The target was a bacterial mRNA interferase, a type of toxin that cleaves messenger RNA. Its binding site was a patch of helix, loop and strand, approached here by a 68-residue minibinder of three helices.

Target sequence: MVIRSGSIYWVDFSPGKGSEPMGKRPGLVIQNDALNDSNINTVIMLAITSTLKFGELPGNIVLQKGEANMPRRCVINVSQIKSVDKKSIKENIGALSEKRMAEVYQGLRLVMNIPLIA

Starting binder sequence: NEEEEEEEEEAKAEVAGVDEDELQSLKMQIQLLKQLMAKAKGQPEELKDLTRRYKIGMKMLRIVLAMQ

Predicted structure:
């Protein structure tokens, strides 16, 4: 499986945690591809939620049904940055456009206070 | 009244799936909204939008906490 920044996968974020019967949720890869091509065992991802009101919070991105092959309308939560074991990454769903990834990076800069460097 | 009760039930359904990690994320983003609102003094259109989002976030928080 070739893991790429901007791709969305089904991910088991919390194996064995008892909040839901099914632990799989969509996750967006934000890790640099140089790291994705390495022997590192983890991938930095953003969680994606079906709780649409999260789209009103700063920096979050709303995806429409069918966008990046998403099965329903959802929200990329830029404040839920996760380090995920590669073994927990399951089926590929799709990939964001470059334009949408730019929006994701802008949301991340907001949450992480990353300055813009000219 | 009936409109108020319907709105409350809809709001509960919209946040019913919020787990503990999402709750902490919500709290974090509400604090960020407060800081953005303070920085937006003198920018009335931005402040109006941020205030609207803050009210939405606070309503979500109250409902999620009440469901625990």
């Amino acid at each position: 499986m070739v893991i790429r920044s901007g791709s969305i996968y089904w991910v088991d974020f919390s194996p064995g945690k008892g909040s839901e019967p099914m632990g799989k949720r969509p996750g967006l890869v934000i890790q640099n591809d140089a790291l994705n091509d390495s022997n590192i065992n983890t991938v930095i991802m953003l969680a994606i939620t079906s709780t649409l009101k999260f789209g009103e919070l700063p920096g979050n991105i709303v995806l429409q049904k069918g966008e990046a092959n998403m099965p329903r309308r959802c929200v990329i939560n830029v404040s839920q940055i996760k380090s995920v074991d590669k073994k927990s990454i399951k089926e590929n769903i799709g990939a964001l456009s470059e334009k949408r990834m730019a929006e994701v990076y802008q949301g991340l800069r907001l949450v992480m206070n990353i300055p813009l460097i000219a | 009244n009936e409109e108020e009760e319907e709105e409350e039930e809809e709001a509960k359904a919209e946040v019913a799936g919020v787990d503990e990690d999402e709750l902490q994320s919500l709290k974090m983003q509400i604090q960020l909204l407060k800081q953005l609102m303070a920085k937006a003094k003198g920018q009335p259109e931005e402040l109006k939008d941020l205030t609207r989002r803050y009210k939405i976030g606070m309503k979500m928080l109250r409902i999620v906490l009440a469901m625990q």

On the target, F54, L57, P58, L110 and V111 supplied nonpolar surface, while T49, T51, N77, S79 and Q80 offered polar groups. The site also held the positively charged R25, K53 and K82 and the negatively charged E56.

All structures, and every gain, loss or retention of binding, were computed rather than measured. Each step altered the best design so far, called the template, and its substitutions were carried forward only if they improved on it.

## Step 1: R52→A

R52, on the binder's third helix, formed a salt bridge with target E56. With R52→A present, the binder's hold on the target was predicted to loosen. Alanine made no lasting contact, and since it has neither the reach nor the charge to pair with a carboxylate, the missing bridge was the probable cause.

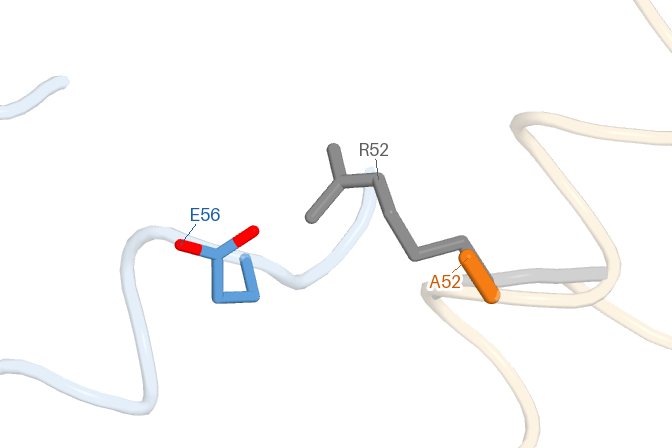
R52→A beside target E56, with the old side chain gray, the new one orange and the target residue blue. In every panel, a dashed line is a polar contact in that particular model; only those that persist from model to model count as bonds in the text.

## Step 2: E22→K/S25→A

On the binder's second helix, E22 formed a salt bridge with target R25, hydrogen-bonded to T49 and lay against F54. Binder S25 hydrogen-bonded to target N77 and S79 and touched Q80. Set against the template, E22→K/S25→A fell far short in predicted binding. The variant could not be placed reliably on the target. Lysine facing an arginine suggests repulsion, but alanine also removed a bonding hydroxyl, and the two effects could not be separated.

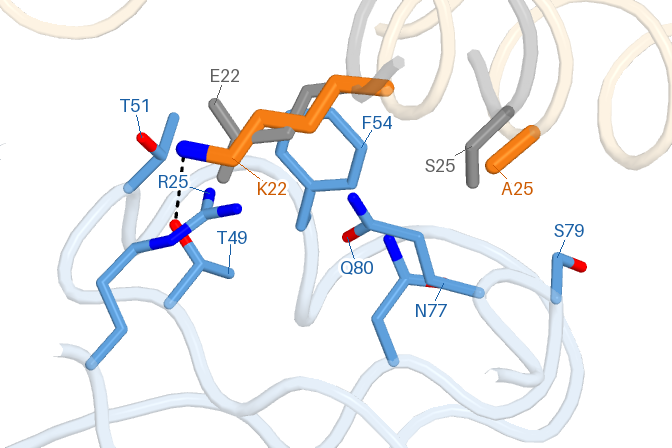
E22→K/S25→A with target R25, T49, F54, N77, S79 and Q80.

## Step 3: E3→A/Q29→S

Binder E3, on the first helix, had no persistent partner. Binder Q29, on the second, rested against target L57, P58 and S79 and hydrogen-bonded to N60 and the P58 backbone. Once E3→A/Q29→S was introduced, the modelled interaction stayed about as strong, and neither substitution was kept.

Serine touched only target L57. Binder S25 exchanged its hydrogen bond to target S79 for simple contact, and binder L36 reached target P58. Glutamine's many contacts may therefore have been worth little on balance.

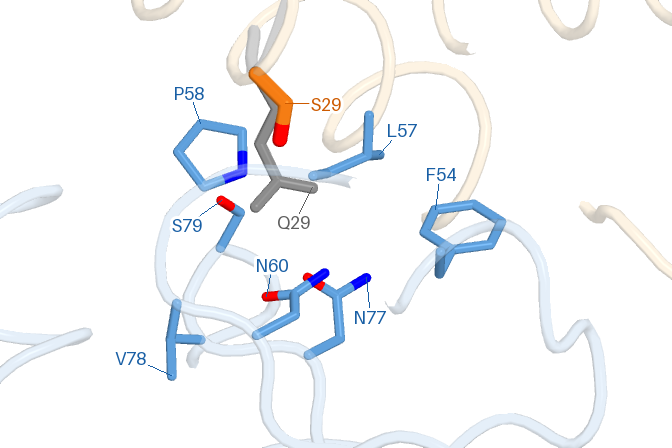
Q29→S with target L57, P58, N60 and S79.

## Step 4: E14→H/L33→I

E14, on the binder's first helix, formed a salt bridge with target K53, and L33, on its second, sat against target P58. Under E14→H/L33→I, predicted affinity dropped steeply.

Each new residue still touched the same partner, but the bridge to K53 was gone. Binder Q29 and L32 also came away from target P58, and binder R53 lost its bridge to target E56. Removing the negative charge may have mattered, as may putting a β-branched residue in the helix; neither was tested alone.

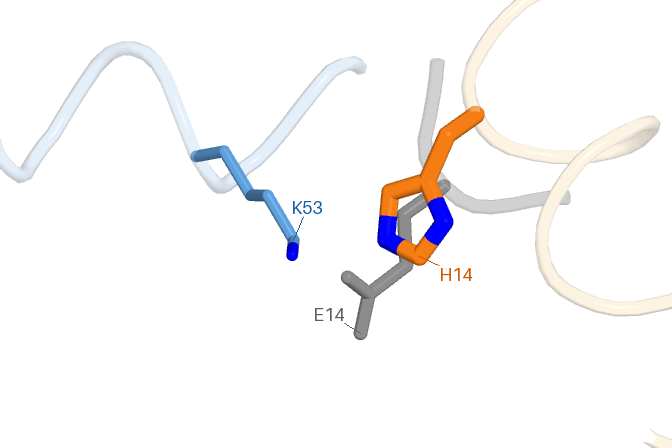
E14→H beside target K53.

## Step 5: Q29→R

Binder Q29, which contacted target L57, P58, N60 and S79, gave way to a longer, charged side chain. Q29→R was likely a setback for binding, according to the prediction. Arginine kept both hydrogen bonds, added one to target N77 and reached V111. However, neither it nor binder L32 nestled against target P58 any longer, and binder R53 touched P58 while losing its bridge to target E56. Accommodating the larger residue may have disturbed its neighbors more than the added contacts repaid.

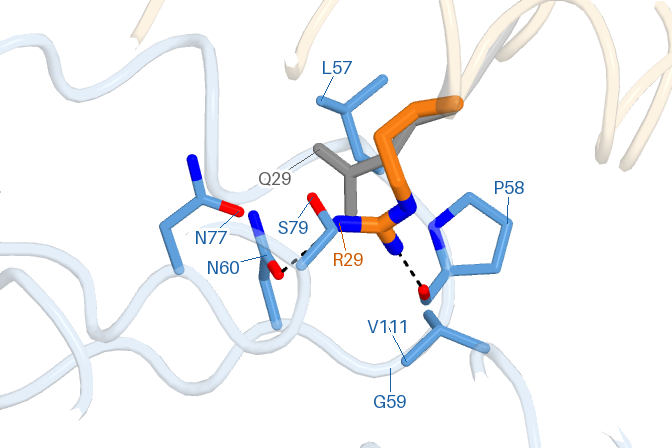
Q29→R with target L57, P58, N60, N77, S79 and V111.

## Step 6: E22→V/R53→Q

Binder E22 engaged target R25, T49 and F54, while R53, on the binder's third helix, held target E56 by a salt bridge and a hydrogen bond to its backbone. E22→V/R53→Q on the binder left computed binding far below the template's. No dependable bound arrangement emerged. Both substitutions removed a charge that complemented the target, so either could have contributed, although this was the second such result involving E22.

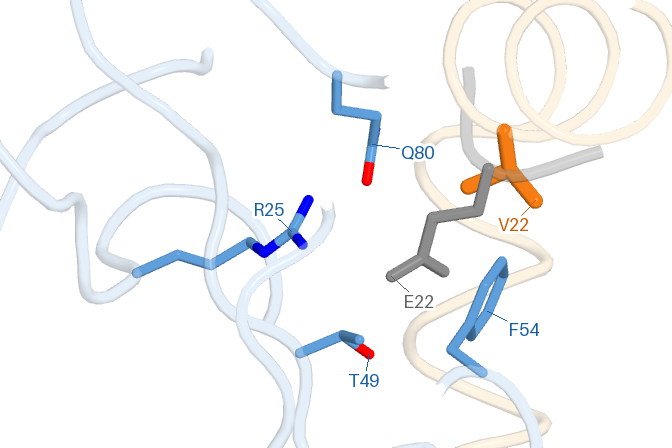
E22→V with target R25, T49, F54 and Q80.

## Step 7: A11→I/Q29→G

A11, on the binder's first helix, had no regular contact, whereas binder Q29 lay among target L57, P58, N60 and S79. Provided A11→I/Q29→G was present, the binder's grip was expected to tighten, and this design became the template.

Isoleucine leaned on target K53, and glycine only grazed L57 and P58. Binder E14 traded its bridge with target K53 for a hydrogen bond to that residue's backbone. Binder M28 and S25 settled against target S79, with S25 giving up its hydrogen bond there and its contact with Q80. Isoleucine may have covered the lysine's nonpolar stem, or glycine may have let the second helix sit more comfortably; the gain belonged to the pair.

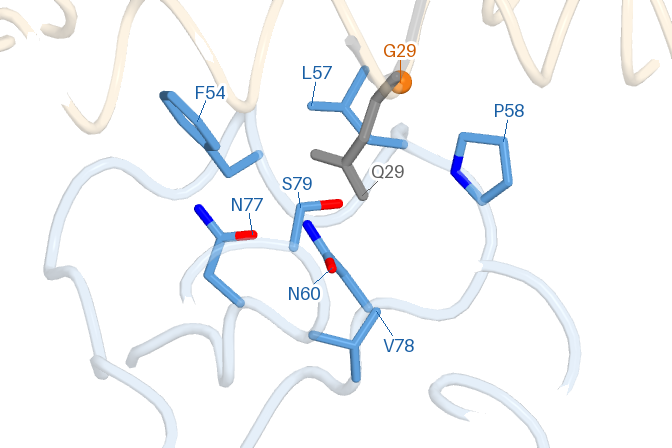
Q29→G with target L57, P58, N60 and S79.

## Step 8: D19→W/D21→H

D19, in the loop before the binder's second helix, formed a salt bridge with target R25, and D21, on that helix, formed one with target K82. In the prediction, D19→W/D21→H underperformed the template by a wide margin.

Tryptophan lay against target M22 and R25, binder H21 made a backbone hydrogen bond with target Q80, and binder I11 left target K53. The new contacts were apparently poor replacements for two charge pairs.

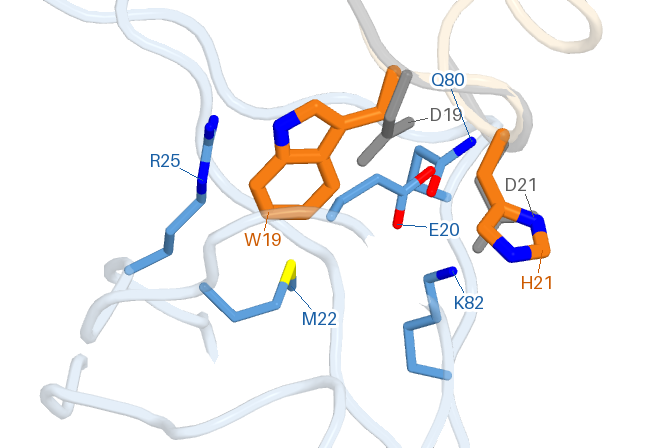
D19→W/D21→H with target M22, R25, Q80 and K82.

## Step 9: E5→A

E5, early in the binder's first helix, did not engage the target. After E5→A was introduced, the computed interaction persisted at about the same strength, and the template stood. Alanine was equally uninvolved, as suits a position away from the interface. Binder I11 lost touch with target K53 at no evident cost, suggesting that this contact was not essential.

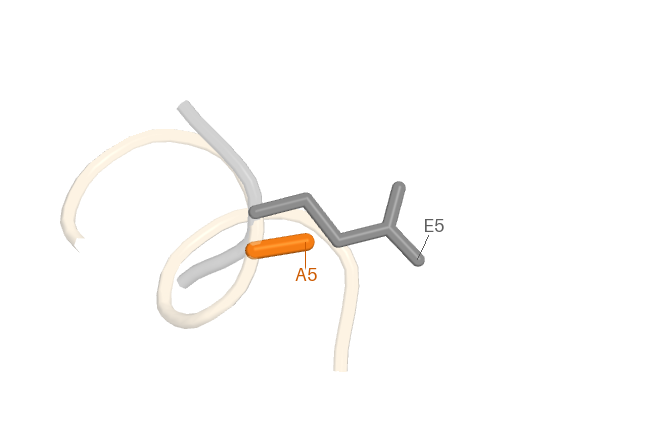
E5→A, with no target residue near enough to be drawn.

## Step 10: M28→T

M28, on the binder's second helix, rested on target S79. Under M28→T, predicted affinity hardly moved, and methionine was retained. The shorter threonine only brushed S79, while binder L32 gained contact with target L110. Either the methionine contact was worth little or the new leucine contact made up for it.

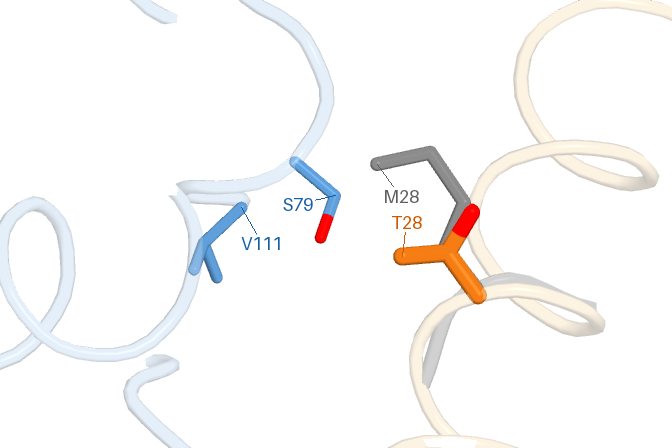
M28→T with target S79 and V111.

## Step 11: L26→I/R53→N

L26, on the binder's second helix, fitted against target F54 and L57. In this template, binder R53 lay along target E56 and hydrogen-bonded to its backbone. L26→I/R53→N was predicted to be roughly a wash and was not adopted.

Isoleucine kept target F54 but lost L57, and asparagine scarcely reached E56. Binder V18 gained contact with target F54, while binder S25 left target S79. Unless the two substitutions offset each other, position 26 tolerated a similar nonpolar residue and position 53 did not require a positive charge.

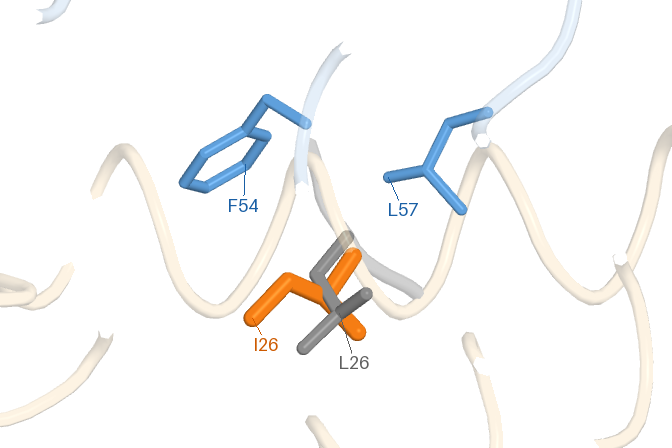
L26→I with target F54 and L57.

## Step 12: E14→R

Binder E14 hydrogen-bonded to the backbone of target K53. With E14→R on the binder, modelled binding was sharply down from the template. That bond disappeared, leaving a backbone hydrogen bond with target T51. Arginine's side chain cannot accept hydrogen bonds as a carboxylate does, and it brought positive charge near a lysine. A preference for an acid here would also fit the histidine variant in step 4.

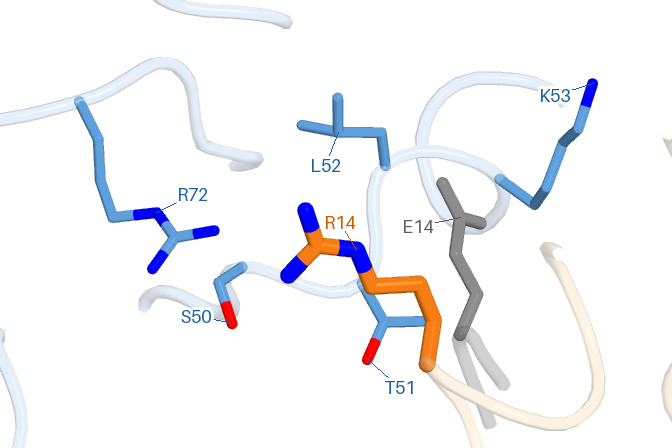
E14→R with target T51, L52, K53 and R72.

## Step 13: M60→I

M60, on the binder's third helix, spanned target K53 and F54. With M60→I in place, the binder's hold was predicted to slacken. Isoleucine reached only K53, and binder L26 also lost target F54, although binder V18 gained it. Methionine's long, flexible chain probably fitted beside the aromatic ring in a way the shorter, branched residue could not.

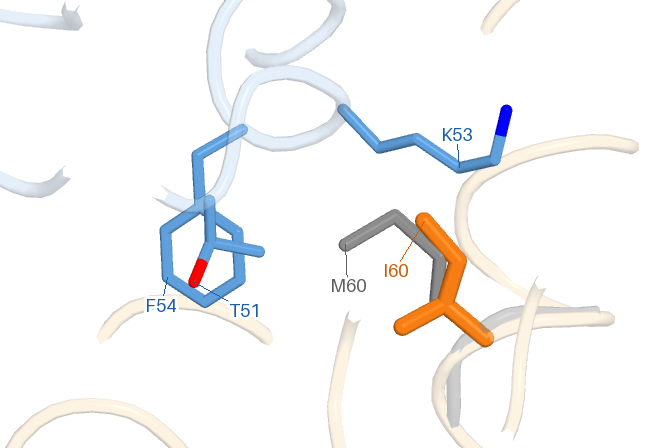
M60→I with target T51, K53 and F54.

## Step 14: D19→W

Binder D19, the loop's salt-bridge partner for target R25, was now replaced alone. Compared with the template, D19→W fared far worse in computed binding. Tryptophan lay on target G23 and R25, binder D21 gained a hydrogen bond to target Q80, and binder I11 left target K53. This substitution thus sufficed for a large loss without the histidine of step 8, probably through the missing charge pair, the added bulk or both.

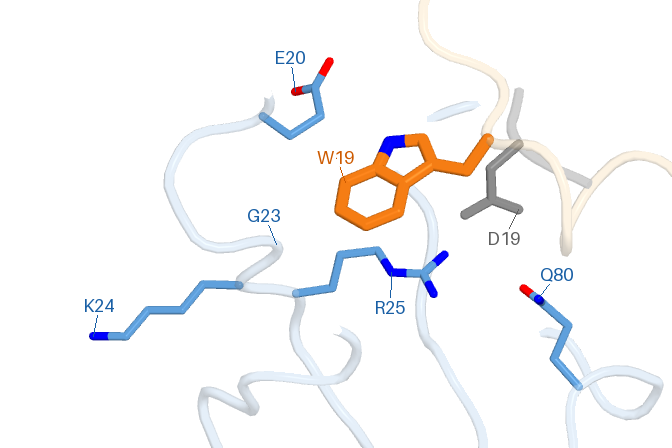
D19→W with target G23, R25 and Q80.

## Step 15: R53→E

Binder R53 ran alongside target E56 and bonded to its backbone. Once R53→E was introduced, the predicted interaction weakened greatly. The new carboxylate sat close to that of E56; elsewhere, binder V18 gained target F54 and binder I11 lost target K53. Because neutral asparagine had been tolerated in step 11, repulsion was a likelier explanation than the loss of arginine itself.

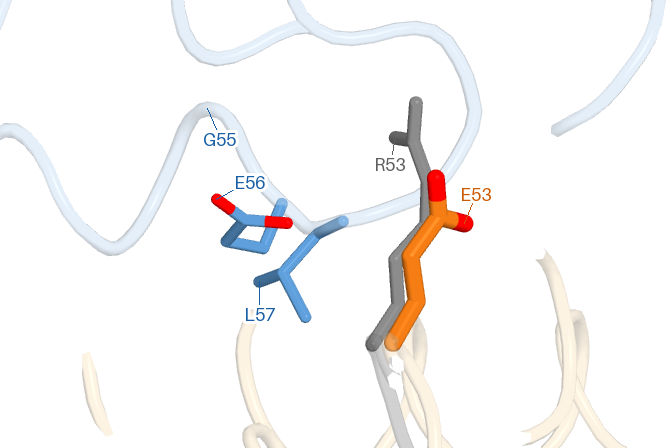
R53→E with target G55, E56 and L57.

## Step 16: L33→F/R53→Y

Binder L33 touched target P58, and binder R53 engaged nearby target E56. Under L33→F/R53→Y, expected affinity moved far downward. The complex was too uncertain for its contacts to be read. Two aromatic rings may have crowded this short stretch of the target, but neither could be blamed individually.

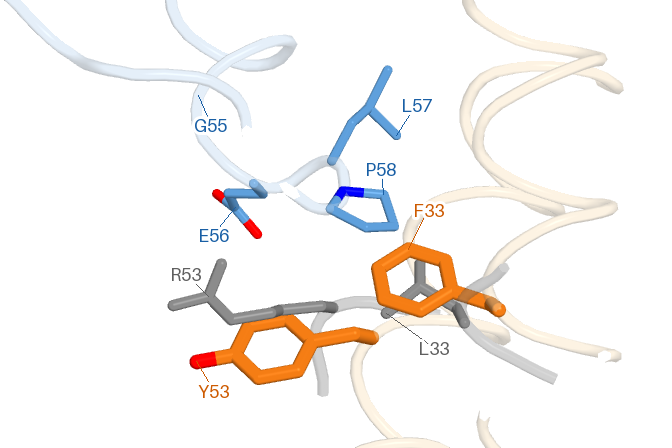
L33→F/R53→Y with target G55, E56, L57 and P58.

## Step 17: E14→D

Binder E14, hydrogen-bonded to the backbone of target K53, was shortened by one methylene group with its charge intact. E14→D was likely an improvement in binding, as computed, and it joined the template.

Aspartate tucked against target T51, L52 and K53 and hydrogen-bonded to the backbones of both L52 and K53, while binder S25 lost contact with target S79. The shorter chain probably presented its carboxylate to the backbone amides with better geometry and less flexibility to surrender. Neither histidine nor arginine could have offered that group.

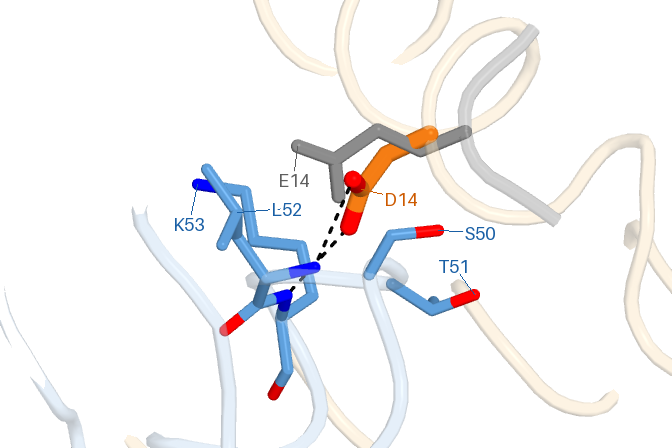
E14→D with target S50, T51, L52 and K53.

## Step 18: I56→Y

I56, on the binder's third helix, sat against target E56. I56→Y on the binder brought predicted binding far beneath that of the new template. Tyrosine touched both K53 and E56 of the target, but binder M60 lost target F54 as binder V18 gained it. The ring may have displaced the methionine, echoing step 13, though the contacts did not fully explain so large a loss.

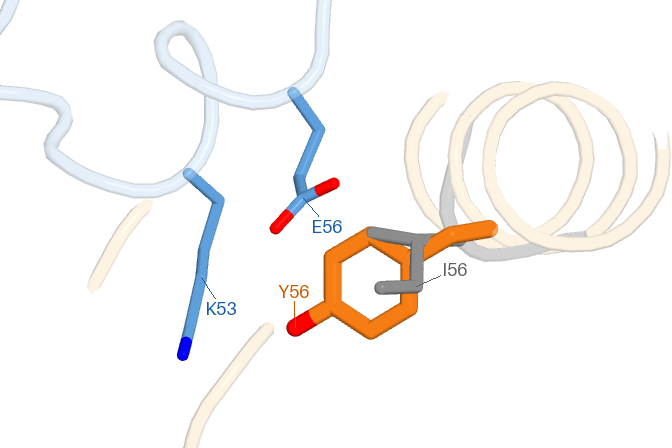
I56→Y with target K53 and E56.

## Step 19: E10→G/D19→W

E10, on the binder's first helix, now touched target K53, and binder D19 still paired with target R25. Given E10→G/D19→W, the binder's hold was expected to loosen severely.

Neither new residue kept a stable contact, and binder D14 lost target T51 and L52, including the hydrogen bond to the L52 backbone. Tryptophan had already been costly alone. Glycine may also have made the helix carrying D14 less stable, but its share was unknown.

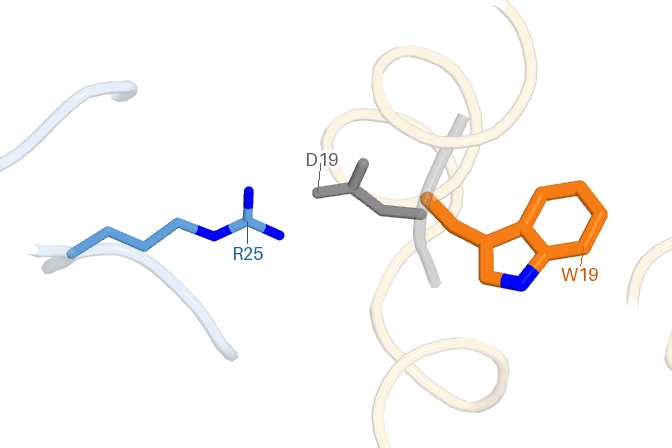
D19→W beside target R25.

## The resulting design and the target's preferences

The best design came from step 17 and carried A11→I/E14→D/Q29→G. Its predicted binding was far better than that of the starting binder, and its interface was modelled with confidence.

Final binder sequence: NEEEEEEEEEIKADVAGVDEDELQSLKMGIQLLKQLMAKAKGQPEELKDLTRRYKIGMKMLRIVLAMQ

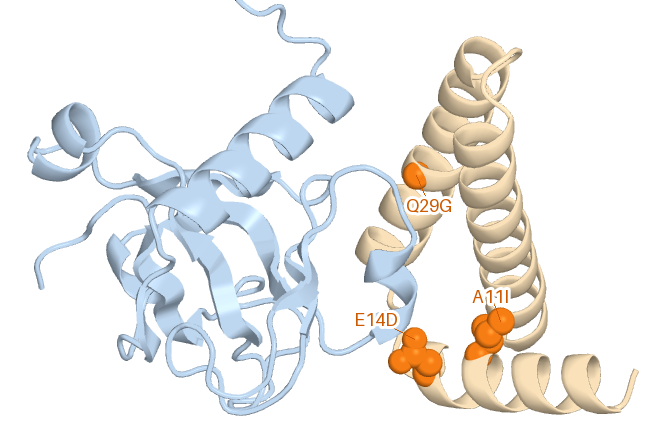
The whole final complex, with the target pale blue, the binder pale orange and the side chains that differ from the start as orange spheres.

The predictions favored acidic binder residues facing the target's basic regions. At binder position 14, aspartate bonded to the backbone of target L52 and K53 did better than glutamate, and arginine did far worse. Binder D19 and E22 both paired with target R25, and binder D21 with target K82, although of those three only D19 was changed alone. Opposite target E56, the predictions favored arginine at binder position 52 and either arginine or, on the evidence of one paired change, a small neutral amide at 53.

For the nonpolar surface, they favored leucine or isoleucine at binder position 26 and flexible methionine at 60 against target F54, with isoleucine over tyrosine at 56. Binder L32, L33 and L36 covered target P58, L110 and V111, but their separate contributions were not established. Glycine at binder position 29 and isoleucine at 11 were favored as a pair, while positions 5 and 28 tolerated the replacements tried.

The predictions argued against placing like charge near target K53 or E56, and probably R25, and against the larger residues tried at binder positions 19, 29 and 56. Those side chains often touched additional target residues while modelled binding fell, so keeping the existing charge pairs and neighboring contacts appeared to matter more than extending a single residue's reach.